A nanobody against a bacterial lipocalin-like protein

Our starting design is a nanobody that lies across a patch of strands and loops on a bacterial lipocalin-like domain-containing protein, touching it with both its CDR loops and its framework. All the structures and binding effects here come from computation, and none is an experimental finding.

The target sequence, which may be one domain of the protein, is: MNKSEKAVLGAWRITDMEVWDADYFDSEVPAHITLRDDLTGAFQFGLVQGDIDARVGGVGGVALVEFSWSGFDENDPMSGRGWLEVTGDQAQGRIFIHLGDDSAFTAVRAG

The starting nanobody is: QVQLQESGGGLVQAGGSLRLSCAASGNTFSNDGDGWYRQAPGKEREFVAAILDLGFIFYADSVKGRFTISRDNAKNTVYLQMNSLKPEDTAVYYCASGRRRYWGQGTQVTVSS

Computed backbone of the complex, before any changes:
């Protein structure tokens, strides 16, 4: 596993989103993204949750995660894509819902 | 398909402790977000605690420092240790698994003053 891949693994606490406020994105569970060492993962914000399939790149100390996901908004099947740029214990990115909304987000390494 | 069974609820005096258990059976899904929620009469269900995949744990602010979630994979069971209980902790406590896809029937916790 290369340095960029190691840098993105674990849990990320979503701290802000462009489209939704904390009353929504933390409504069910604290909003988060997790990435496993096989570059699968999961996320949830509000009622939106998904399984992640990721690829990692990066240049100059910034790791870039690009991912697709499939999951649900409550009971409605959903899918989409997104990306996450990681610098140390900070991250920012964007989550896209297929044929739906998209939002920027910021995150910090959990724990 | 996962079936969840809560136990360990009851009546306890303020300042006391209870330990809730949630046993899972049936087809096993990924352990991606097992947790506890509660609903008091006339209120919406609220988040209490969760264990994520990778073992990271979240708590609601109202229970931090008093409640501890844990998981015993050998017994396929999730626990909620509740210490320093308060009357406002009175609620039906529900176990959830599969990122809230599966729910137990609930166990009543009543904290008297």
């Amino acid at each position: 596993m290369n340095k960029s891949e190691k840098a993105v693994l674990g849990a990320w606490r979503i701290t802000d989103m462009e489209v939704w406020d904390a009353d929504y994105f933390d409504s069910e569970v604290p909003a988060h993204i997790t990435l496993r060492d096989d570059l699968t993962g999961a996320f949830q914000f509000g009622l939106v949750q998904g399984d992640i399939d990721a690829r990692v790149g990066g240049v100059g100390g910034v790791a870039l995660v690009e991912f697709s996901w499939s999951g649900f908004d409550e009971n409605d099947p959903m899918s989409g894509r997104g990306w996450l740029e990681v610098t140390g214990d900070q991250a920012q990115g964007r989550i896209f819902i297929h044929l739906g909304d998209d939002s920027a987000f910021t995150a910090v390494r959990a724990g | 398909q996962v079936q969840l069974q809560e136990s360990g609820g009851g009546l306890v005096q303020a300042g006391g402790s209870l330990r809730l258990s949630c046993a899972a059976s049936g087809n096993t899904f990924s352990n991606d977000g097992d947790g506890w929620y509660r609903q008091a009469p006339g209120k919406e269900r609220e988040f209490v605690a969760a264990i994520l995949d990778l073992g990271f744990i979240f708590y609601a602010d109202s229970v931090k420092g008093r409640f501890t979630i844990s998981r015993d994979n050998a017994k396929n069971t999730v626990y909620l240790q509740m210490n320093s209980l308060k009357p406002e902790d009175t609620a039906v406590y529900y176990c959830a698994s599969g990122r809230r896809r599966y729910w137990g029937q609930g166990t009543q916790v009543t904290v008297s003053s």

Numbering runs sequentially along each chain, with no antibody scheme. In the binder's framework, Y37 hydrogen bonds to the backbone of target E28, R45 forms a salt bridge with E28, and F47 rests on target V29 and P30. In CDR2, L52 lies against target H32, D53 pairs with target R36, L54 and F56 cover target G10 and A11 respectively, and F58 spans target R13, P30 and H32. In CDR3, R99 engages target Q49, G50 and D51, while R100 pairs with target E28. In CDR1, D32 sits near a like charge, target D51.

Each trial makes its substitutions in the binder and is compared with the best design so far, which we call the template.

Trial 1 is R99K, and the predicted interaction keeps the strength of the template. Lysine still lies against target Q49 and forms the salt bridge with D51, but gives up the hydrogen bonds to Q49 and the G50 backbone. Those bonds seem dispensable. A tie leaves the template unchanged.

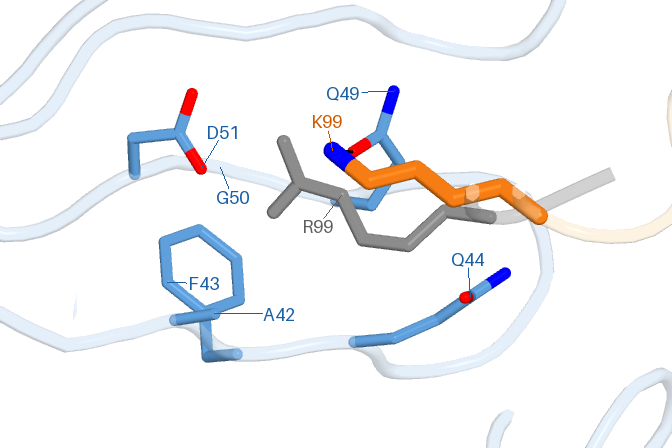
R99K near target Q49, G50 and D51, with the old side chain in gray, the new one in orange and target residues in blue. The close-ups each come from a single predicted structure, whose polar contacts are dashed; the text goes by what most predictions agree on, which may be fewer bonds.

Trial 2 evaluates S30N in CDR1, which neither helps nor hurts predicted binding. Neither small polar side chain makes a lasting contact with the target. Binder L54 picks up some packing on target T34, with no apparent benefit.

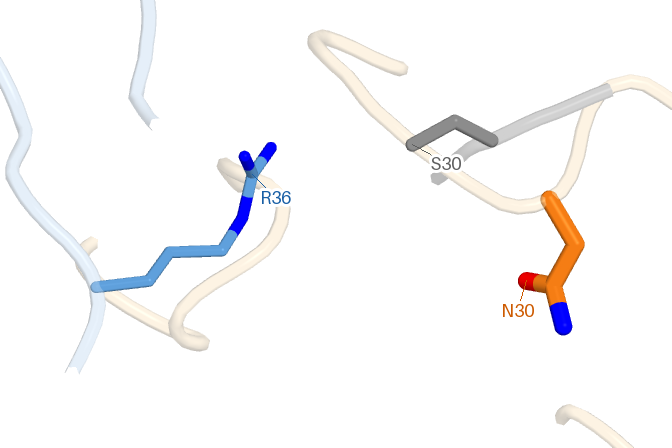
S30N, shown with target R36.

With L52H introduced in trial 3, the computed affinity falls. Leucine lies against target H32, whereas the histidine variant cannot be placed on the target with confidence, so its contacts are unknown. A flat, polar ring may be a poor replacement for this nonpolar contact.

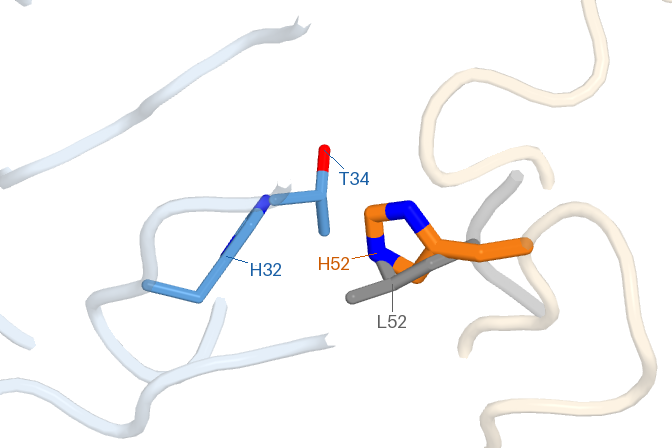
L52H laid onto the earlier design's pose, beside target H32 and T34.

After R101D in trial 4, the binder shows a loss in predicted affinity, and its placement becomes uncertain. This CDR3 arginine has no persistent target contact in the template, so the contacts do not explain the result. Reversing its charge might disturb the loop or its attraction to the target.

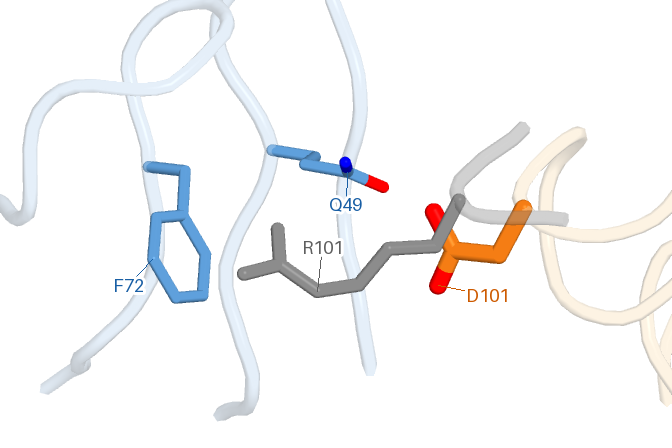
R101D, shown with target Q49 and F72.

Trial 5 is F58W, and the modelled interaction loses strength. Phenylalanine fits against target R13, P30 and H32 together, while tryptophan yields no reliable binding arrangement. Its larger double ring may not fit the same space.

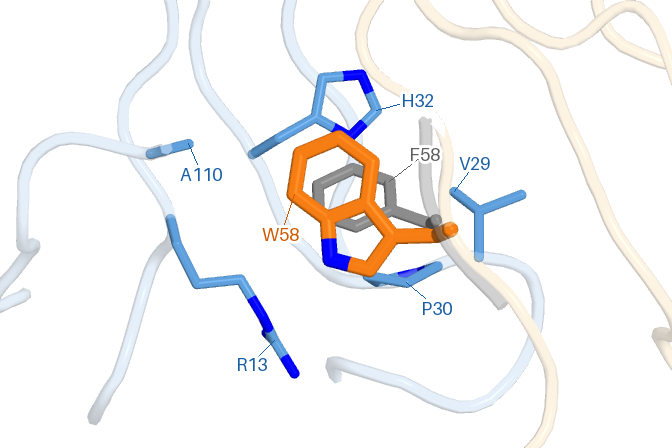
F58W among target R13, P30 and H32.

Trial 6 tests L54R, which hurts predicted binding and leaves no trustworthy model of the complex. Leucine covers target G10, a residue with no side chain. Arginine would bring a long, charged group to that spot, not far from target R36, so either bulk or repulsion could be responsible.

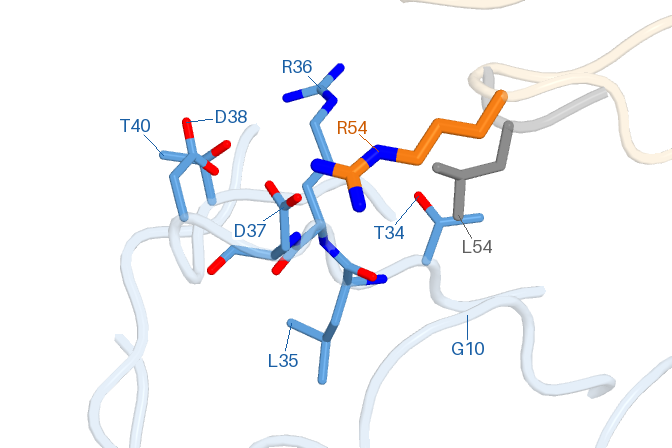
L54R laid onto the earlier design's pose, near target G10, T34 and R36.

With F58L in trial 7, the expected affinity falls, and the binder finds no well-defined position. Leucine is hydrophobic too, but lacks the flat face that phenylalanine presents to target R13, P30 and H32. With both a larger and a smaller residue faring worse, shape seems to matter here.

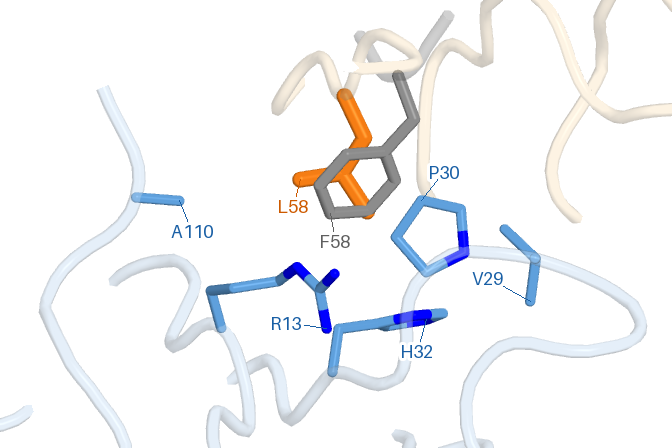
F58L, shown with target R13, P30 and H32.

After R99E in trial 8, the binder is predicted to match the template in affinity. Glutamate keeps a backbone hydrogen bond to target Q49, but the salt bridge with D51 becomes a meeting of like charges. Meanwhile, binder D32 gains a hydrogen bond to target H32, and binder R100 gains one to target Q44. Either these compensate, or the salt bridge is worth less than it looks. We keep the template.

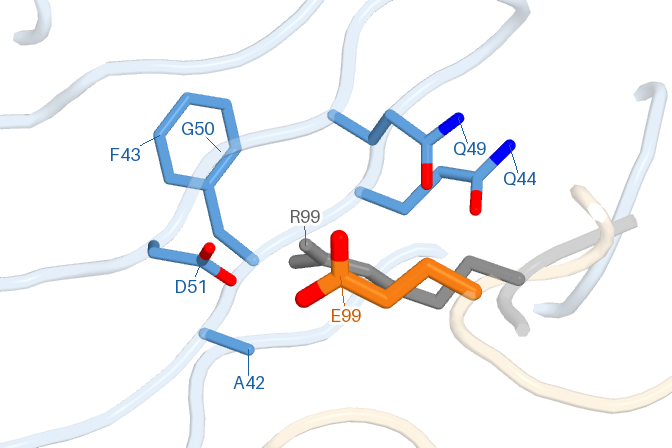
R99E beside target Q44, Q49 and D51.

Trial 9 combines L54R+R99K, and the predicted interaction loses strength. The template's contacts with target G10 and around Q49 cannot be followed, because the variant has no dependable placement. Since R99K alone is neutral and L54R alone is harmful, the arginine at 54 is the likely cause.

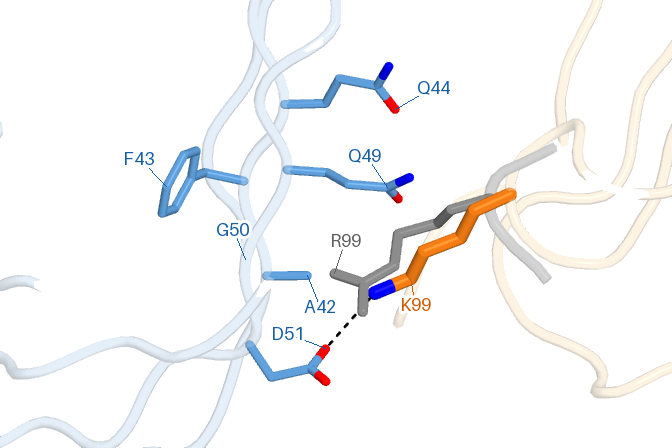
R99K, one substitution of the pair, near target Q49, G50 and D51.

Trial 10 evaluates F58Y, which hurts computed binding and leaves the complex poorly defined. Tyrosine adds only a hydroxyl to the ring that lies against target R13, P30 and H32. Perhaps that polar group finds neither room nor a partner there.

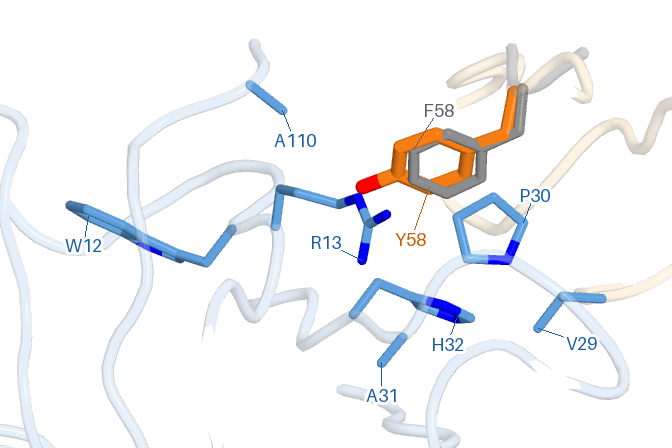
F58Y with target R13, P30, H32 and their neighbors.

With L52G introduced in trial 11, the modelled affinity drops, and no convincing complex emerges. Glycine removes the side chain that meets target H32 and makes the backbone more flexible. Taken with the histidine result, this suggests that the position benefits from leucine's nonpolar bulk.

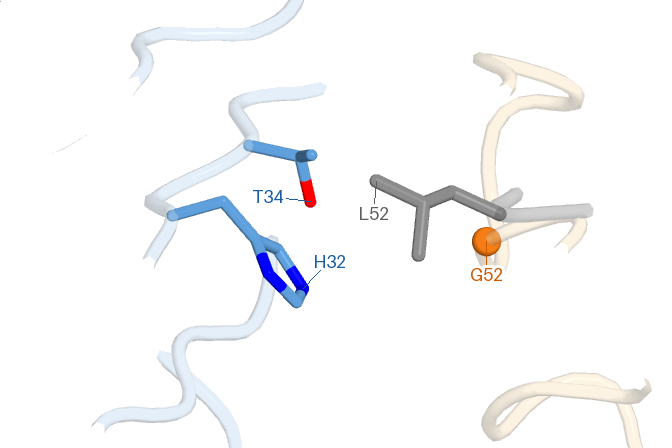
L52G beside target H32 and T34.

After F56L+R99E in trial 12, the predicted affinity is on a par with the template's. Leucine keeps the contact with target A11 and also reaches A110. Glutamate lies against target Q49, again near the like charge of D51, and binder F47 loses its contact with target V29. As R99E alone is neutral, position 56 does not appear to need an aromatic ring. Neither substitution is kept.

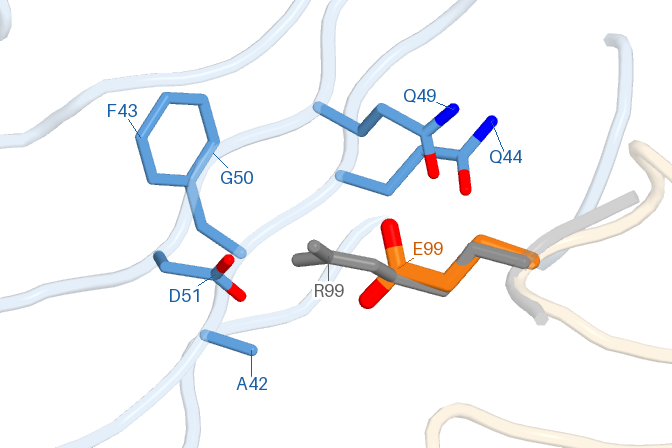
R99E, one substitution of the pair, with target Q44, Q49 and D51.

Trial 13 is F56V, and the interaction gains greatly in predicted strength. Valine rests on target A11 just as phenylalanine does, and binder R100 gains a hydrogen bond to target Q44. That bond also appears in trial 8 without any gain, so the contacts do not really explain this result. A short, branched side chain may let CDR2 settle better than the longer leucine or phenylalanine does. The F56V design becomes the template.

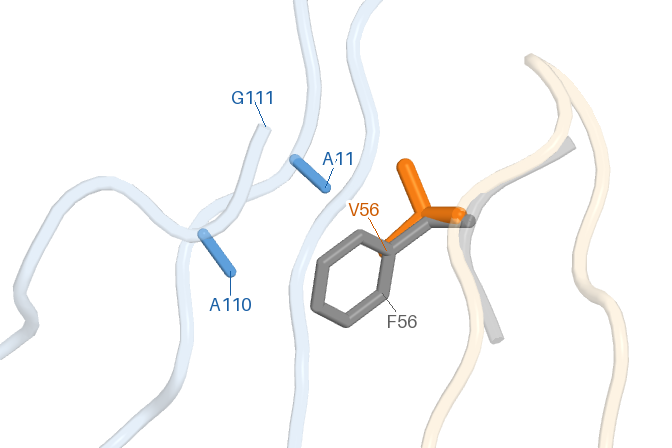
F56V beside target A11, A110 and G111.

Trial 14 tests F58Y+R99F, which badly hurts predicted binding. In the current template F58 reaches target R13, P30, H32 and A110, but tyrosine retains only R13 and P30. Phenylalanine at 99 lies against target H32, Q44 and Q49, without the salt bridge to D51. Binder R100 loses its bond to Q44, although binder D32 is no longer close to target D51. F58Y is already unfavorable alone, so we cannot say how much R99F adds.

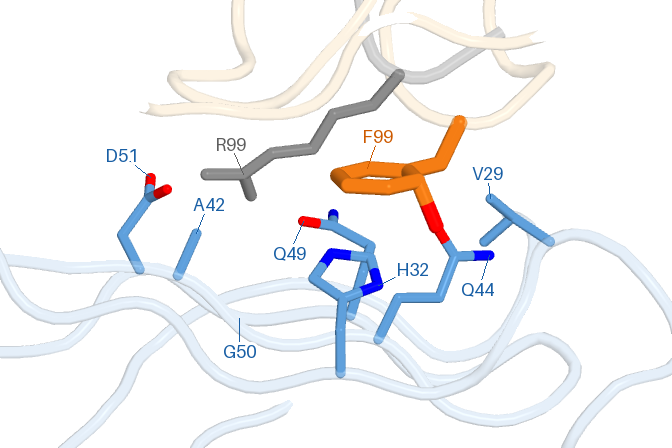
R99F, one substitution of the pair, among target H32, Q44, Q49 and D51.

With A50P+V56E introduced in trial 15, the computed affinity falls. In CDR2, alanine only grazes target V29, whereas proline rests on target P30. Glutamate still touches target A11, but puts a charge against a nonpolar residue. Binder F47 and L54 gain contacts with target D26 and R36 respectively, while binder Y37 loses its bond to the E28 backbone and R99 leaves Q49. The binder seems to shift, and either substitution could be the reason.

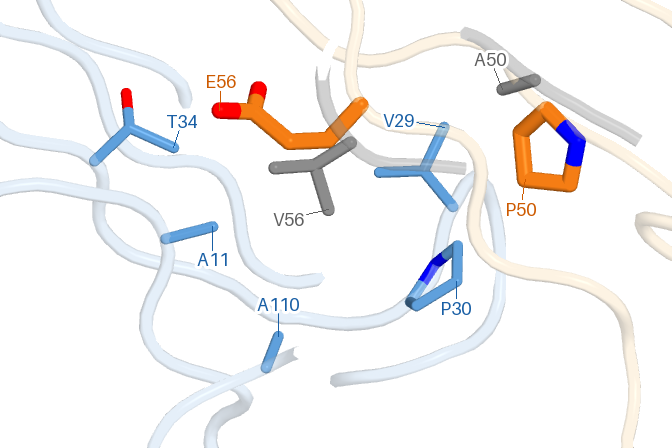
A50P+V56E, shown with target A11, V29 and P30.

After D53W in trial 16, the binder shows a large loss in predicted affinity, with no credible placement on the target. In the template, aspartate hydrogen bonds to target T34 and forms a salt bridge with R36. Tryptophan cannot supply that charge and is far bulkier, and both differences probably count.

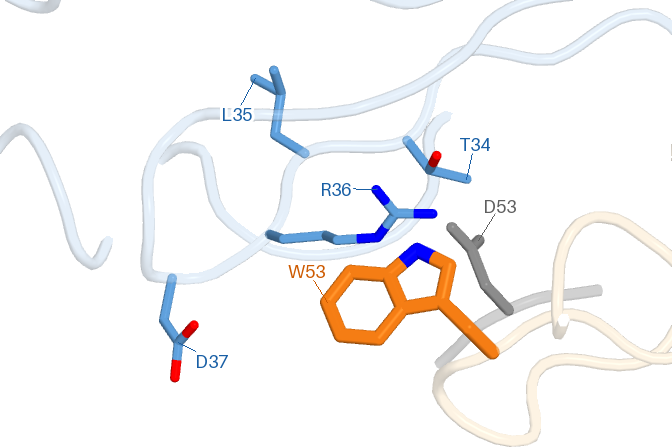
D53W near target T34 and R36.

Trial 17 is R99T+R100N, and the modelled interaction gains strength. In the template, R99 pairs with target D51 and touches Q49 but also sits near the like charge of R36, while R100 contacts target V29 and Q44. Now threonine hydrogen bonds to Q44, and asparagine bonds to E28 and Q49 while resting on E28.

The neighbors respond as well. Binder N31 bonds to target Q49, and binder R101 settles against Q49 and bonds to the backbone of target E74. The close approach of binder D32 to target D51 also disappears. Shorter, neutral polar residues may let CDR3 fit the target's glutamines more closely, though we cannot divide the credit between the two. Both join F56V in the template.

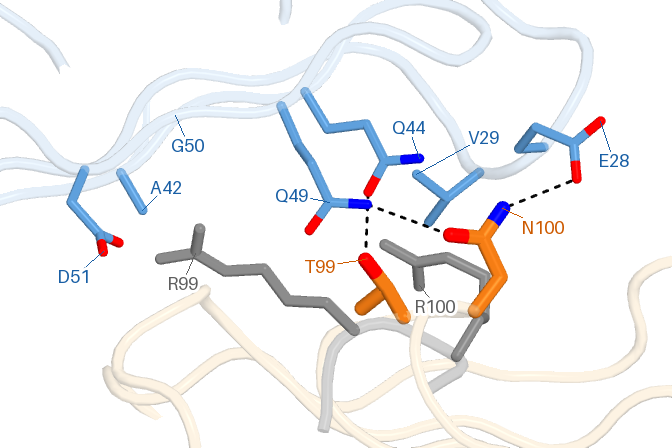
R99T+R100N among target E28, Q44, Q49 and D51.

Trial 18 evaluates F58Y+N100R, which hurts expected binding. Tyrosine again keeps target R13 and P30 and loses H32. Arginine makes a salt bridge with target E28 in place of asparagine's hydrogen bonds to E28 and Q49, and binder N31 and R101 lose contacts with Q49. That hints at a role for asparagine in organizing the loop, but F58Y could account for the loss by itself.

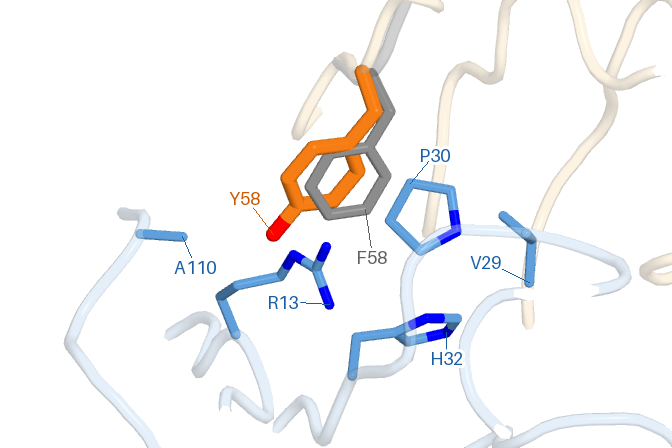
F58Y, one substitution of the pair, with target R13, P30 and H32.

With D32Y introduced in trial 19, the predicted affinity rises. Aspartate touches only target A42, whereas tyrosine spreads over A42, Q49, G50 and D51 and hydrogen bonds to D51. Binder N31 trades its bond to target Q49 for bonds to R36 and D51, T99 gains a bond to Q49, and N100 loses its bond to E28. The ring probably helps by covering strand surface that aspartate cannot reach, while offering D51 a partner in place of another acid. We keep D32Y.

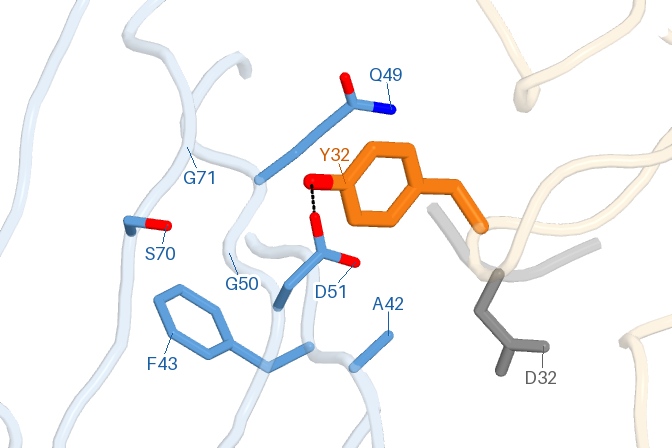
D32Y against target A42, Q49, G50 and D51.

The best design overall therefore carries D32Y+F56V+R99T+R100N. It is predicted to bind far better than the starting nanobody, and its interface is modelled with confidence.

Its sequence is: QVQLQESGGGLVQAGGSLRLSCAASGNTFSNYGDGWYRQAPGKEREFVAAILDLGVIFYADSVKGRFTISRDNAKNTVYLQMNSLKPEDTAVYYCASGTNRYWGQGTQVTVSS

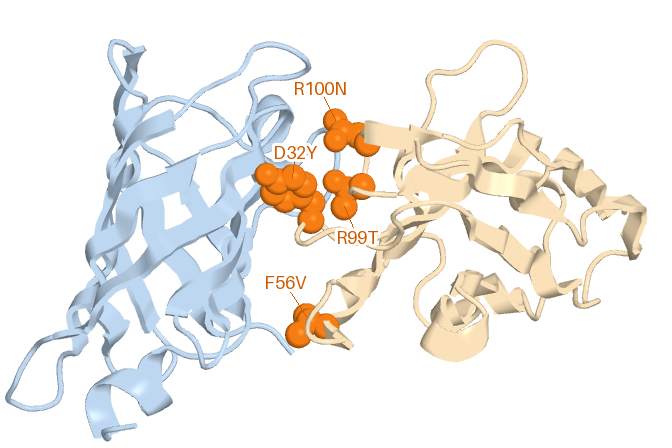
The whole final complex, with the target in pale blue, the binder in pale orange and the side chains that differ from the start as orange spheres.

So what does this target want from a binder? Along CDR2, the predictions favor closely fitted nonpolar side chains: leucine at 52 against target H32, leucine at 54 over G10 and T34, a compact valine at 56 on A11, and phenylalanine at 58 across R13, P30 and H32. Among them belongs an aspartate at 53, facing target R36. Binder Y37, R45 and F47 meet the target loop from E28 to P30, although no trial tests them directly.

Around target Q44, Q49 and D51, the predictions favor hydrogen bond partners. Tyrosine at 32 supplies both a ring and a bond to D51, supported by binder N31. Threonine and asparagine at 99 and 100, taken as a pair, bond to the two glutamines, and arginine at 101 reaches target Q49, F72 and the E74 backbone. The original salt bridges from CDR3 appear unnecessary.

The predictions argue against histidine or glycine at 52, tryptophan at 53, arginine at 54, aspartate at 101, and tryptophan, leucine or even tyrosine at 58. Proline at 50, glutamate at 56 and phenylalanine at 99 also call for caution, though each is seen only alongside another substitution.